The target is an antitoxin from Actinomycetes, or possibly one domain of it: MAIFKINPDWEKQLGRAAERAVKSMASDYQTMLDTLAKRYKGRPVSEIKPALQREWKKIGGSITDPELTQYASHISEGIRIQMKTK

The starting binder is a nanobody, numbered sequentially rather than by an antibody scheme: QVQLVESGGGLVQPGGSLRLSCVASGFSGETYLGRVMGWFRQAPGKEREGLSLIVAGISADTSYSDSVKGRFTISRDNAKNTVYLQMNSLKPEDTAVYYCVAYVVLPNSSAYYWGQGTQVTVSS

In silico complex, binder last:
């Protein structure tokens, strides 16, 4: 028989797991963006957008406009994107 | 608007199995980095208790409460925005309303969502 009760510790643990996931996701996204920046510098935005969407989905997220076009433009111009996950 | 919809509950005999699903919707047109998903339950007259969580990133880290470890398995299908709870070796003590929860990571914020729940009844 389960005797567990819902309590603040389980909610804290879920919040900590979310914080750990945020840090891990930020790292994964930063690595992916830096890789795309090297690979696609100088390439047309139209070529970069589907690659960016595909790689973003592999990590578990989704990217749409305006971020999709903005990030693809930075990649084309060789401007480094830094991820923020407050 | 983001919604979590649980399904798969019902009546089952002791020793039986059920598979719960939680479909997340309303993310269309939004940029996000990922989700931490989980399952809670609340039995009549008892406090809500946490059961399991899973990280929807490259690594699918999971955790379980001791009461369900070895019997319940959490899993995901990121393409379908769905999280599952496979419940085996069910006992009458597992009778409860089962809730899905999501912590969604956005570029500049985060959001926390609950489903409406699905009833699981284990009875002979």
């Amino acid at each position: 028989m389960a005797i567990f009760k819902i309590n603040p510790d389980w909610e804290k643990q879920l919040g900590r797991a979310a914080e750990r996931a945020v840090k891990s996701m930020a790292s994964d996204y930063q690595t992916m963006l830096d890789t795309l920046a090297k690979r696609y510098k100088g390439r047309p935005v139209s070529e970069i957008k589907p690659a960016l969407q595909r790689e973003w989905k592999k990590i578990g997220g989704s990217i749409t406009d305006p971020e999709l076009t903005q990030y693809a433009s930075h990649i084309s111009e060789g401007i480094r994107i830094q991820m923020k996950t407050k | 608007q983001v919604q979590l919809v649980e399904s798969g509950g019902g009546l089952v005999q002791p020793g039986g199995s059920l598979r719960l699903s939680c479909v997340a919707s309303g993310f269309s047109g939004e940029t996000y980095l990922g989700r931490v998903m989980g399952w809670f339950r609340q039995a009549p007259g008892k406090e809500r208790e946490g059961l399991s969580l899973i990280v929807a990133g490259i690594s699918a880290d999971t955790s379980y409460s001791d009461s369900v470890k070895g019997r319940f398995t959490i899993s995901r299908d990121n393409a379908k925005n769905t999280v599952y709870l496979q419940m085996n070796s069910l006992k009458p003590e597992d009778t409860a309303v089962y809730y899905c929860v999501a912590y969604v990571v956005l570029p500049n914020s985060s959001a926390y969502y609950w489903g409406q729940g699905t009833q699981v009844t284990v009875s002979s």

The site is largely helical. Target Trp10, Leu14, Ala17, Ala18, Ala21 and Met25 offer a nonpolar surface to the binder's framework and CDR loops, while CDR1 also hydrogen-bonds to a region around target Tyr29, Trp56, Ser62 and Glu67. All structures here, and all judgments of whether binding rises, falls or holds, are computed rather than measured. Each trial modifies the reference, the best design so far, which is initially the starting nanobody.

Trial 1 makes L53I and I58F in CDR2. Leu53 rests against target Leu14 and Ala17, and Ile58 against target Asp28 and Ile59. Computed binding goes down. Ile53 loses Ala17, and Phe58 gains a backbone hydrogen bond to Asp28 but loses Ile59. Poorer nonpolar packing at either position may be responsible.

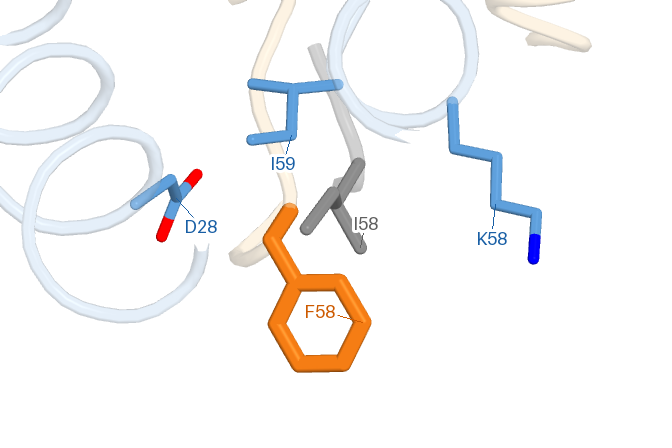
I58F, with the old side chain gray, the new one orange, and target Asp28, Lys58 and Ile59 blue. These views use one predicted model apiece and draw its polar contacts as dashes; a bond that most other predictions lack is treated as absent in the text.

Trial 2 makes T31I in CDR1, where threonine touches target Ile63 and hydrogen-bonds to target Glu67 and the Thr64 backbone. Computed binding is about unchanged, and the reference stays. The binder shifts, and Ile31 lies against target Trp56 and Glu67, perhaps offsetting lost hydrogen bonds with nonpolar contact.

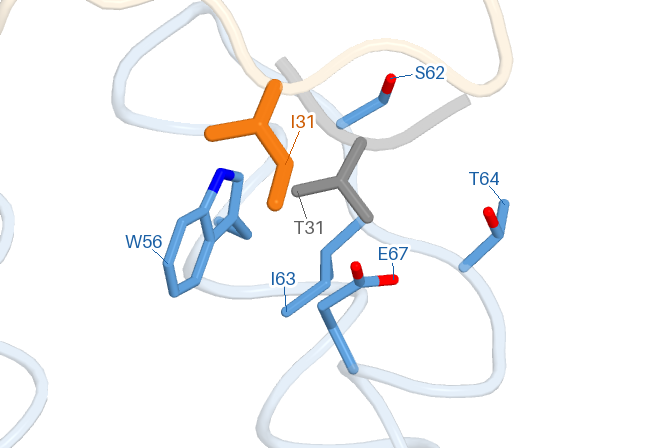
T31I beside target Trp56, Ile63, Thr64 and Glu67.

Trial 3 pairs T31N, at that same hydrogen-bonding threonine, with G57V in CDR2, where glycine grazes target Met25 and Ile59. Computed binding falls. The complex cannot be modelled reliably, so contacts offer no explanation.

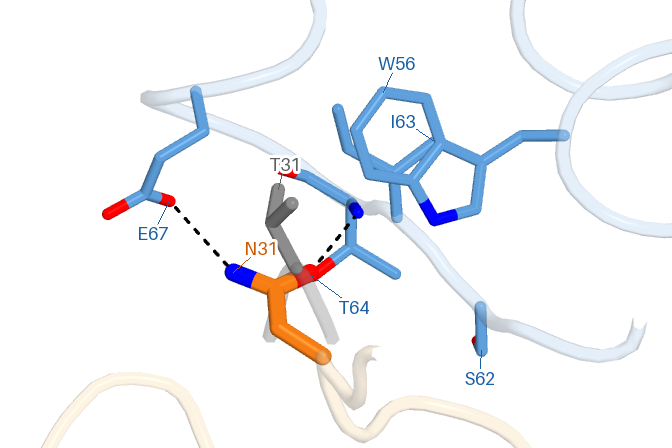
T31N with target Trp56, Thr64 and Glu67.

Trial 4 introduces D61I in CDR2 and P107L in CDR3, replacing residues with no consistent target contact. Computed binding goes up, and this design becomes the reference. In a shifted pose, Leu107 meets target Glu67 and Ile61 brushes target Ala21 and Ser24. Either nonpolar side chain may usefully extend the interface.

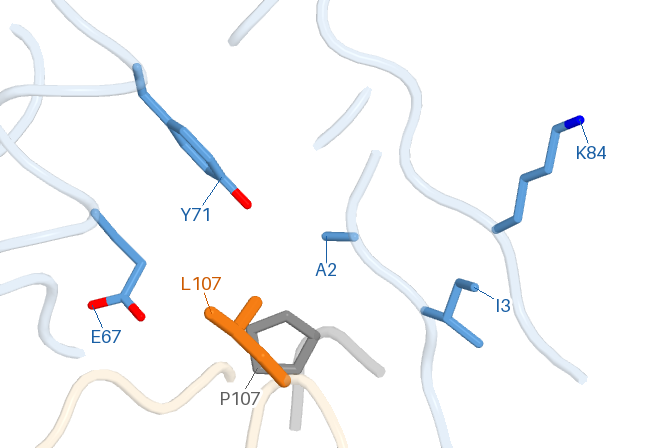
P107L near target Ile3, Glu67 and Tyr71.

Trial 5 makes Y112E in CDR3, whose tyrosine now leans on target Trp10. Computed binding rises, and the mutation is kept. Glu112 only skims Trp10, while binder Ile61 settles against target Ala21. Removing the ring may let the binder seat better.

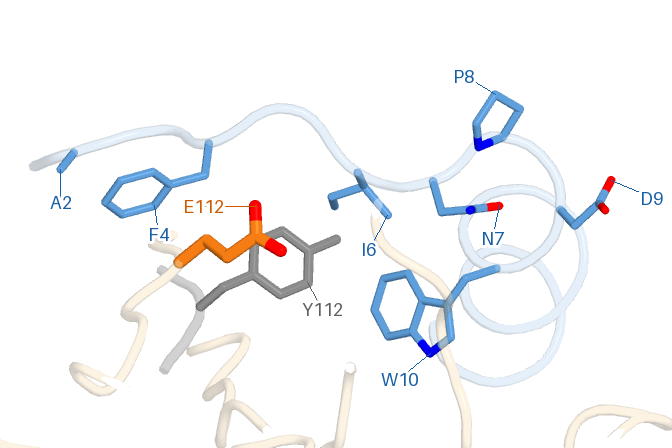
Y112E near target Ile6, Asn7 and Trp10.

Trial 6 combines I61D and L107Y. In the reference, Ile61 contacts target Arg20 and Ala21, and Leu107 contacts target Trp56 and Glu67. Computed binding drops sharply. Asp61 only grazes target Ser24, while Tyr107 hydrogen-bonds to target Tyr71 but leaves Trp56. The new bond apparently cannot repay the packing lost across the two positions.

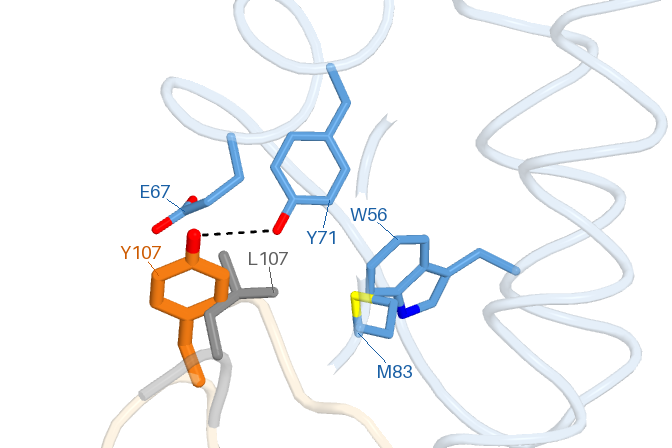
L107Y among target Trp56, Glu67 and Tyr71.

Trial 7 makes I58L, at a residue lying against target Ile59. Computed binding holds about level, leaving the reference in place. Leu58 keeps that contact and adds a main-chain hydrogen bond to Ile59, suggesting that either isomer fits.

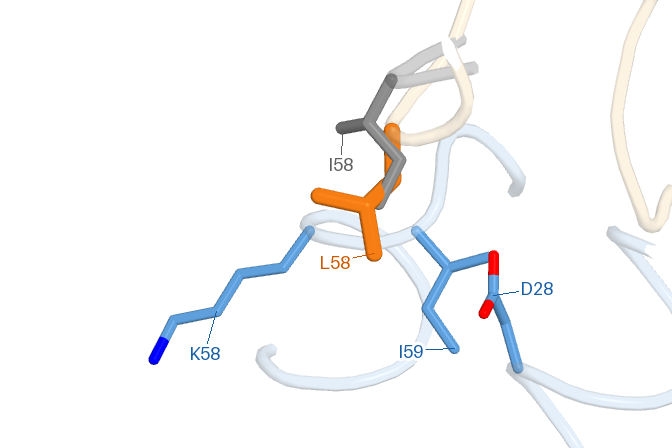
I58L beside target Asp28, Lys58 and Ile59.

Trial 8 makes T31P and Y32F. Thr31 hydrogen-bonds to target Thr64 and Glu67; Tyr32 covers target Gly61 and Ser62, its backbone bonding to target Trp56 and Ser62. Computed binding goes far down, and no dependable pose emerges. Proline, rigid and lacking an amide hydrogen, may distort CDR1, though the loss of the tyrosine hydroxyl could also matter.

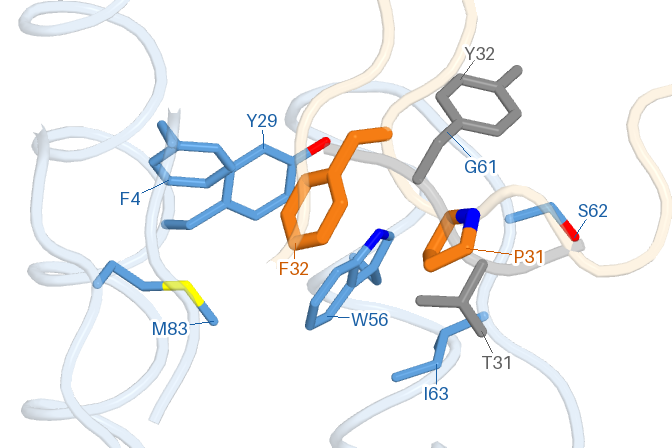
T31P and Y32F with target Trp56, Gly61, Ser62 and Ile63.

Trial 9 joins L33I to L53Y. Leu33, in CDR1, nestles among target Tyr29, Trp56 and Met83, while Leu53 touches target Leu14 and Ala17. Computed binding declines. The pose moves, Ile33 trades Met83 for target Val22, and Tyr53 keeps both neighbours. Either new shape may displace the binder, whose Val105 loses target Met25.

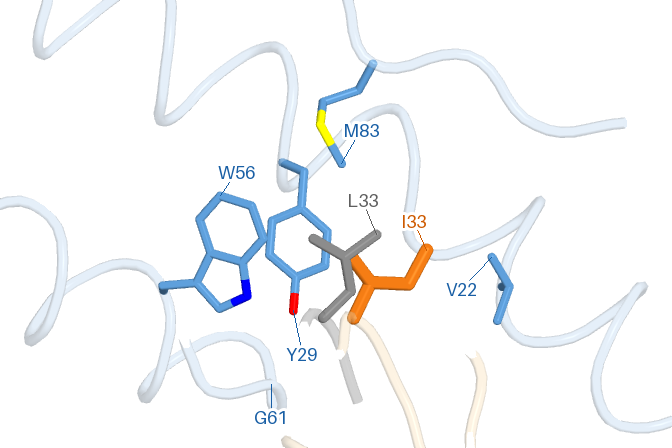
L33I among target Val22, Tyr29, Trp56 and Met83.

Trial 10 makes I61L and Y103H. Ile61 lies on target Arg20 and Ala21, whereas Tyr103, in CDR3, has no regular partner. Computed binding scarcely changes, and neither mutation is kept. Leu61 lightly touches target Ala17 and Ala21, and His103 grazes target Trp10. A new contact between binder Ile58 and target Lys58 may offset the looser fit.

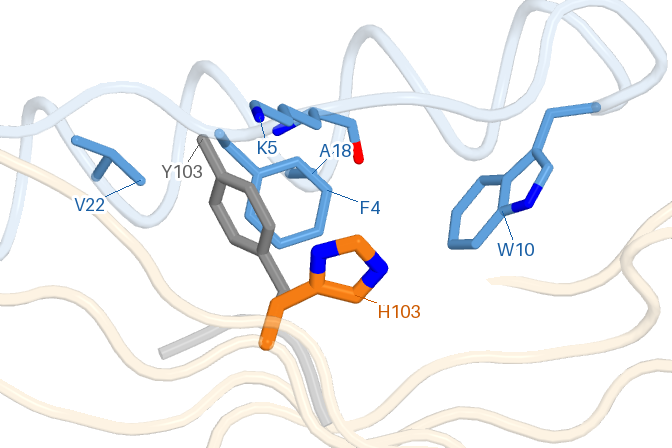
Y103H near target Phe4, Lys5 and Trp10.

Trial 11 tests L53T and G57W. Leu53 covers target Leu14 and Ala17, and Gly57 just reaches target Ile59 and Gly60. The pair lowers computed binding. Trp57 spreads over target Ala21, Met25 and Ile59, but Thr53 retains only Leu14. The small, polar threonine may cost more than tryptophan supplies, or the loop may need glycine's flexibility.

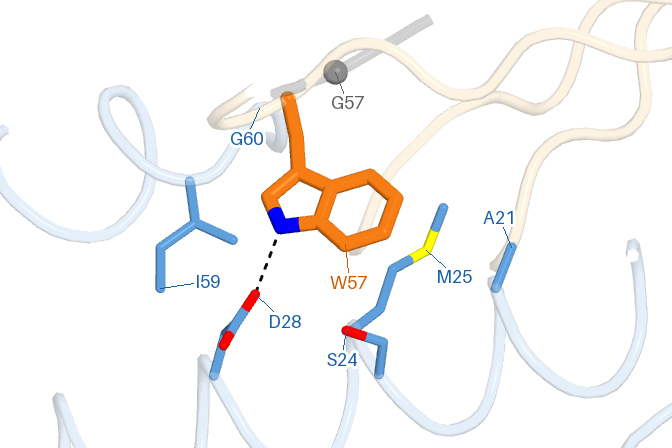
G57W beside target Ala21, Met25 and Ile59.

Trial 12 makes Y32T and L107W, replacing the ring over target Gly61 and Ser62 and the leucine against target Trp56 and Glu67. A large fall in computed binding follows. Thr32 preserves the backbone hydrogen bonds and adds a bond to Ser62, but loses the ring's packing. Trp107 gains target Ala2 and Tyr71 while leaving Trp56, as Tyr107 did. Either loss could explain the fall.

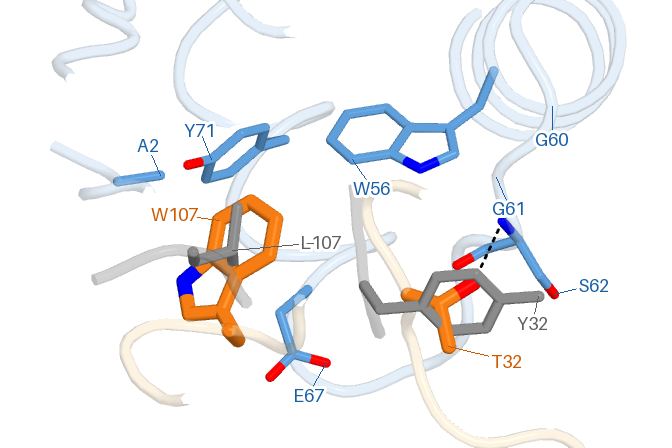
Y32T and L107W with target Trp56, Ser62, Glu67 and Tyr71.

Trial 13 makes L33Y alone, at the leucine among target Tyr29, Trp56 and Met83. Computed binding goes down. Tyr33 keeps those partners, reaches target Ala2 and Phe4, and hydrogen-bonds to target Tyr71. These added contacts do not explain the decline, although the site may simply suit leucine's shape better.

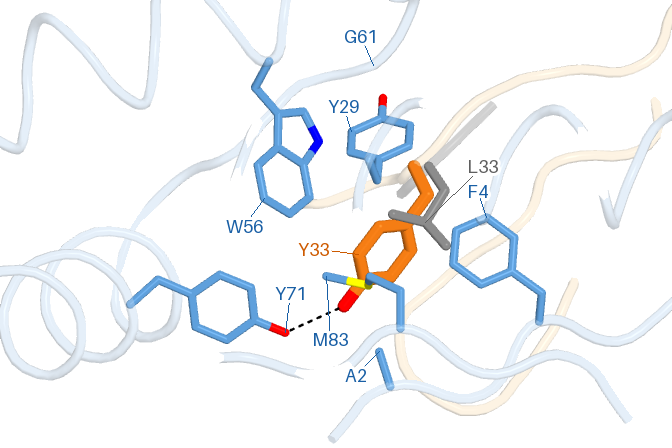
L33Y among target Tyr29, Trp56, Tyr71 and Met83.

Trial 14 repeats L33Y in that cluster and adds A111I, at a CDR3 alanine with no lasting target contact. Computed binding falls steeply. Tyr33 behaves as before and Ile111 finds no partner, but binder Leu107 loses target Glu67. Comparison with trial 13 suggests that A111I adds a penalty, perhaps by reshaping CDR3.

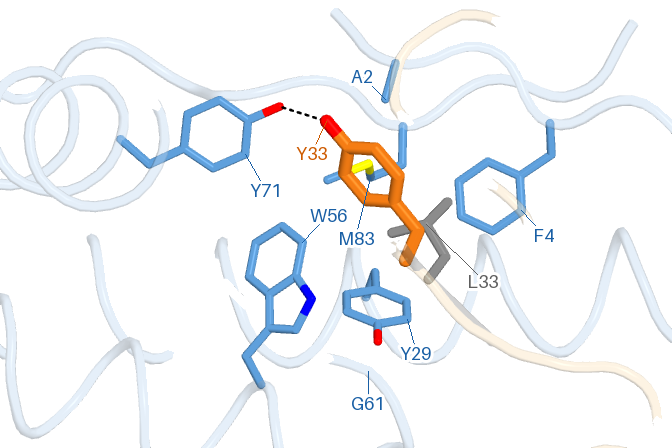
L33Y, here accompanying A111I, with target Phe4, Tyr29, Trp56 and Tyr71.

Trial 15 makes S28G and V36I in CDR1. Ser28 has no stable contact, and Val36 only brushes target Ala21 and Met25. Computed binding goes up, and both mutations enter the reference. Ile36 fits against target Trp10, Ala18 and Ala21, Gly28 skims target Ser62 and Thr64, and binder Thr31 gains target Trp56. Isoleucine's extra carbon plausibly fills a gap, though glycine may also relax the loop.

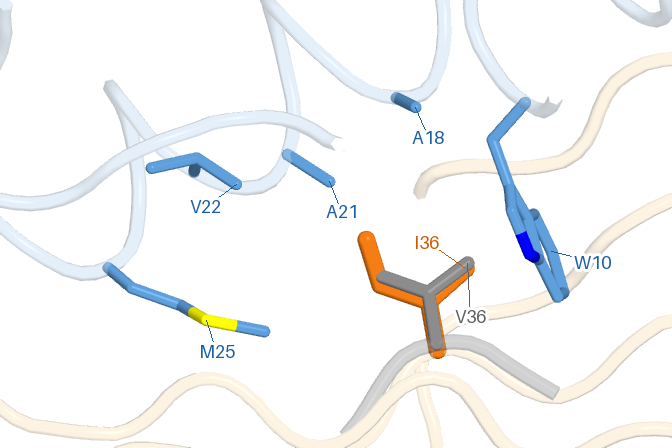
V36I beside target Trp10, Ala18 and Ala21.

Trial 16 makes I36R, at the isoleucine against target Trp10, Ala18 and Ala21, and S59R, at a CDR2 serine grazing target Ser24. Computed binding drops greatly. The binder shifts, and although Arg59 hydrogen-bonds to Ser24, Arg36 keeps only Ala18 and binder Leu53 loses target Ala17 and Ala18. A long, charged side chain probably suits this nonpolar patch poorly, but the two mutations are not separated.

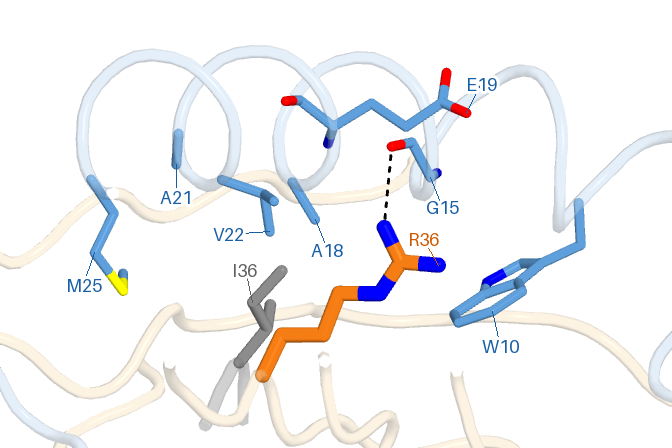
I36R near target Trp10, Ala18 and Ala21.

The best design, from trial 15, carries S28G, V36I, D61I, P107L and Y112E. Its interface is confidently modelled, and its computed binding is far above that of the start.

Its sequence is: QVQLVESGGGLVQPGGSLRLSCVASGFGGETYLGRIMGWFRQAPGKEREGLSLIVAGISAITSYSDSVKGRFTISRDNAKNTVYLQMNSLKPEDTAVYYCVAYVVLLNSSAEYWGQGTQVTVSS

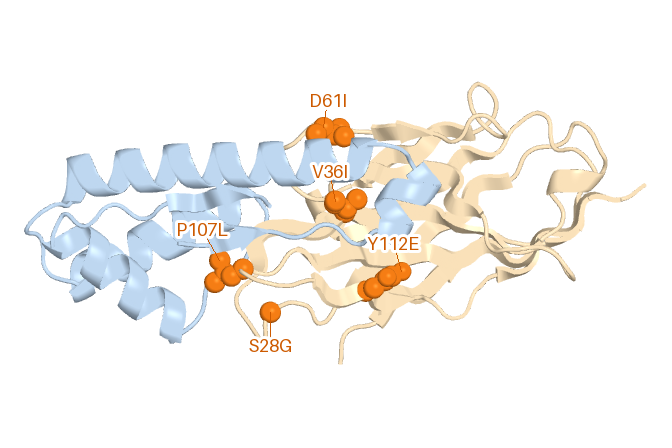
The final complex, with the target pale blue, the binder pale orange and the mutated side chains as orange spheres.

The predictions favor a binder that covers the target's nonpolar helical face with medium-sized aliphatic side chains: Ile36 and Leu53 around target Trp10 and Ala18, and isoleucine or leucine at 61 near target Ala21. In CDR1 they favor Tyr32 over target Gly61 and Ser62, and Leu33 among target Tyr29, Trp56 and Met83, both secured by backbone hydrogen bonds. Position 31 accepts threonine or isoleucine, and position 58 isoleucine or leucine. In CDR3 they favor Leu107, which in the final model touches target Glu67 and pairs with the backbone of target Ile3, and Glu112, which there hydrogen-bonds to target Asn7.

They disfavor tyrosine at 33, especially alongside isoleucine at 111. On the weaker evidence of paired mutations, they also disfavor charge at 36 or 61, aromatic rings at 107, proline at 31, and replacement of Tyr32, Leu53 or Gly57. Added bulk or an extra hydrogen bond generally appears less valuable here than a close nonpolar fit.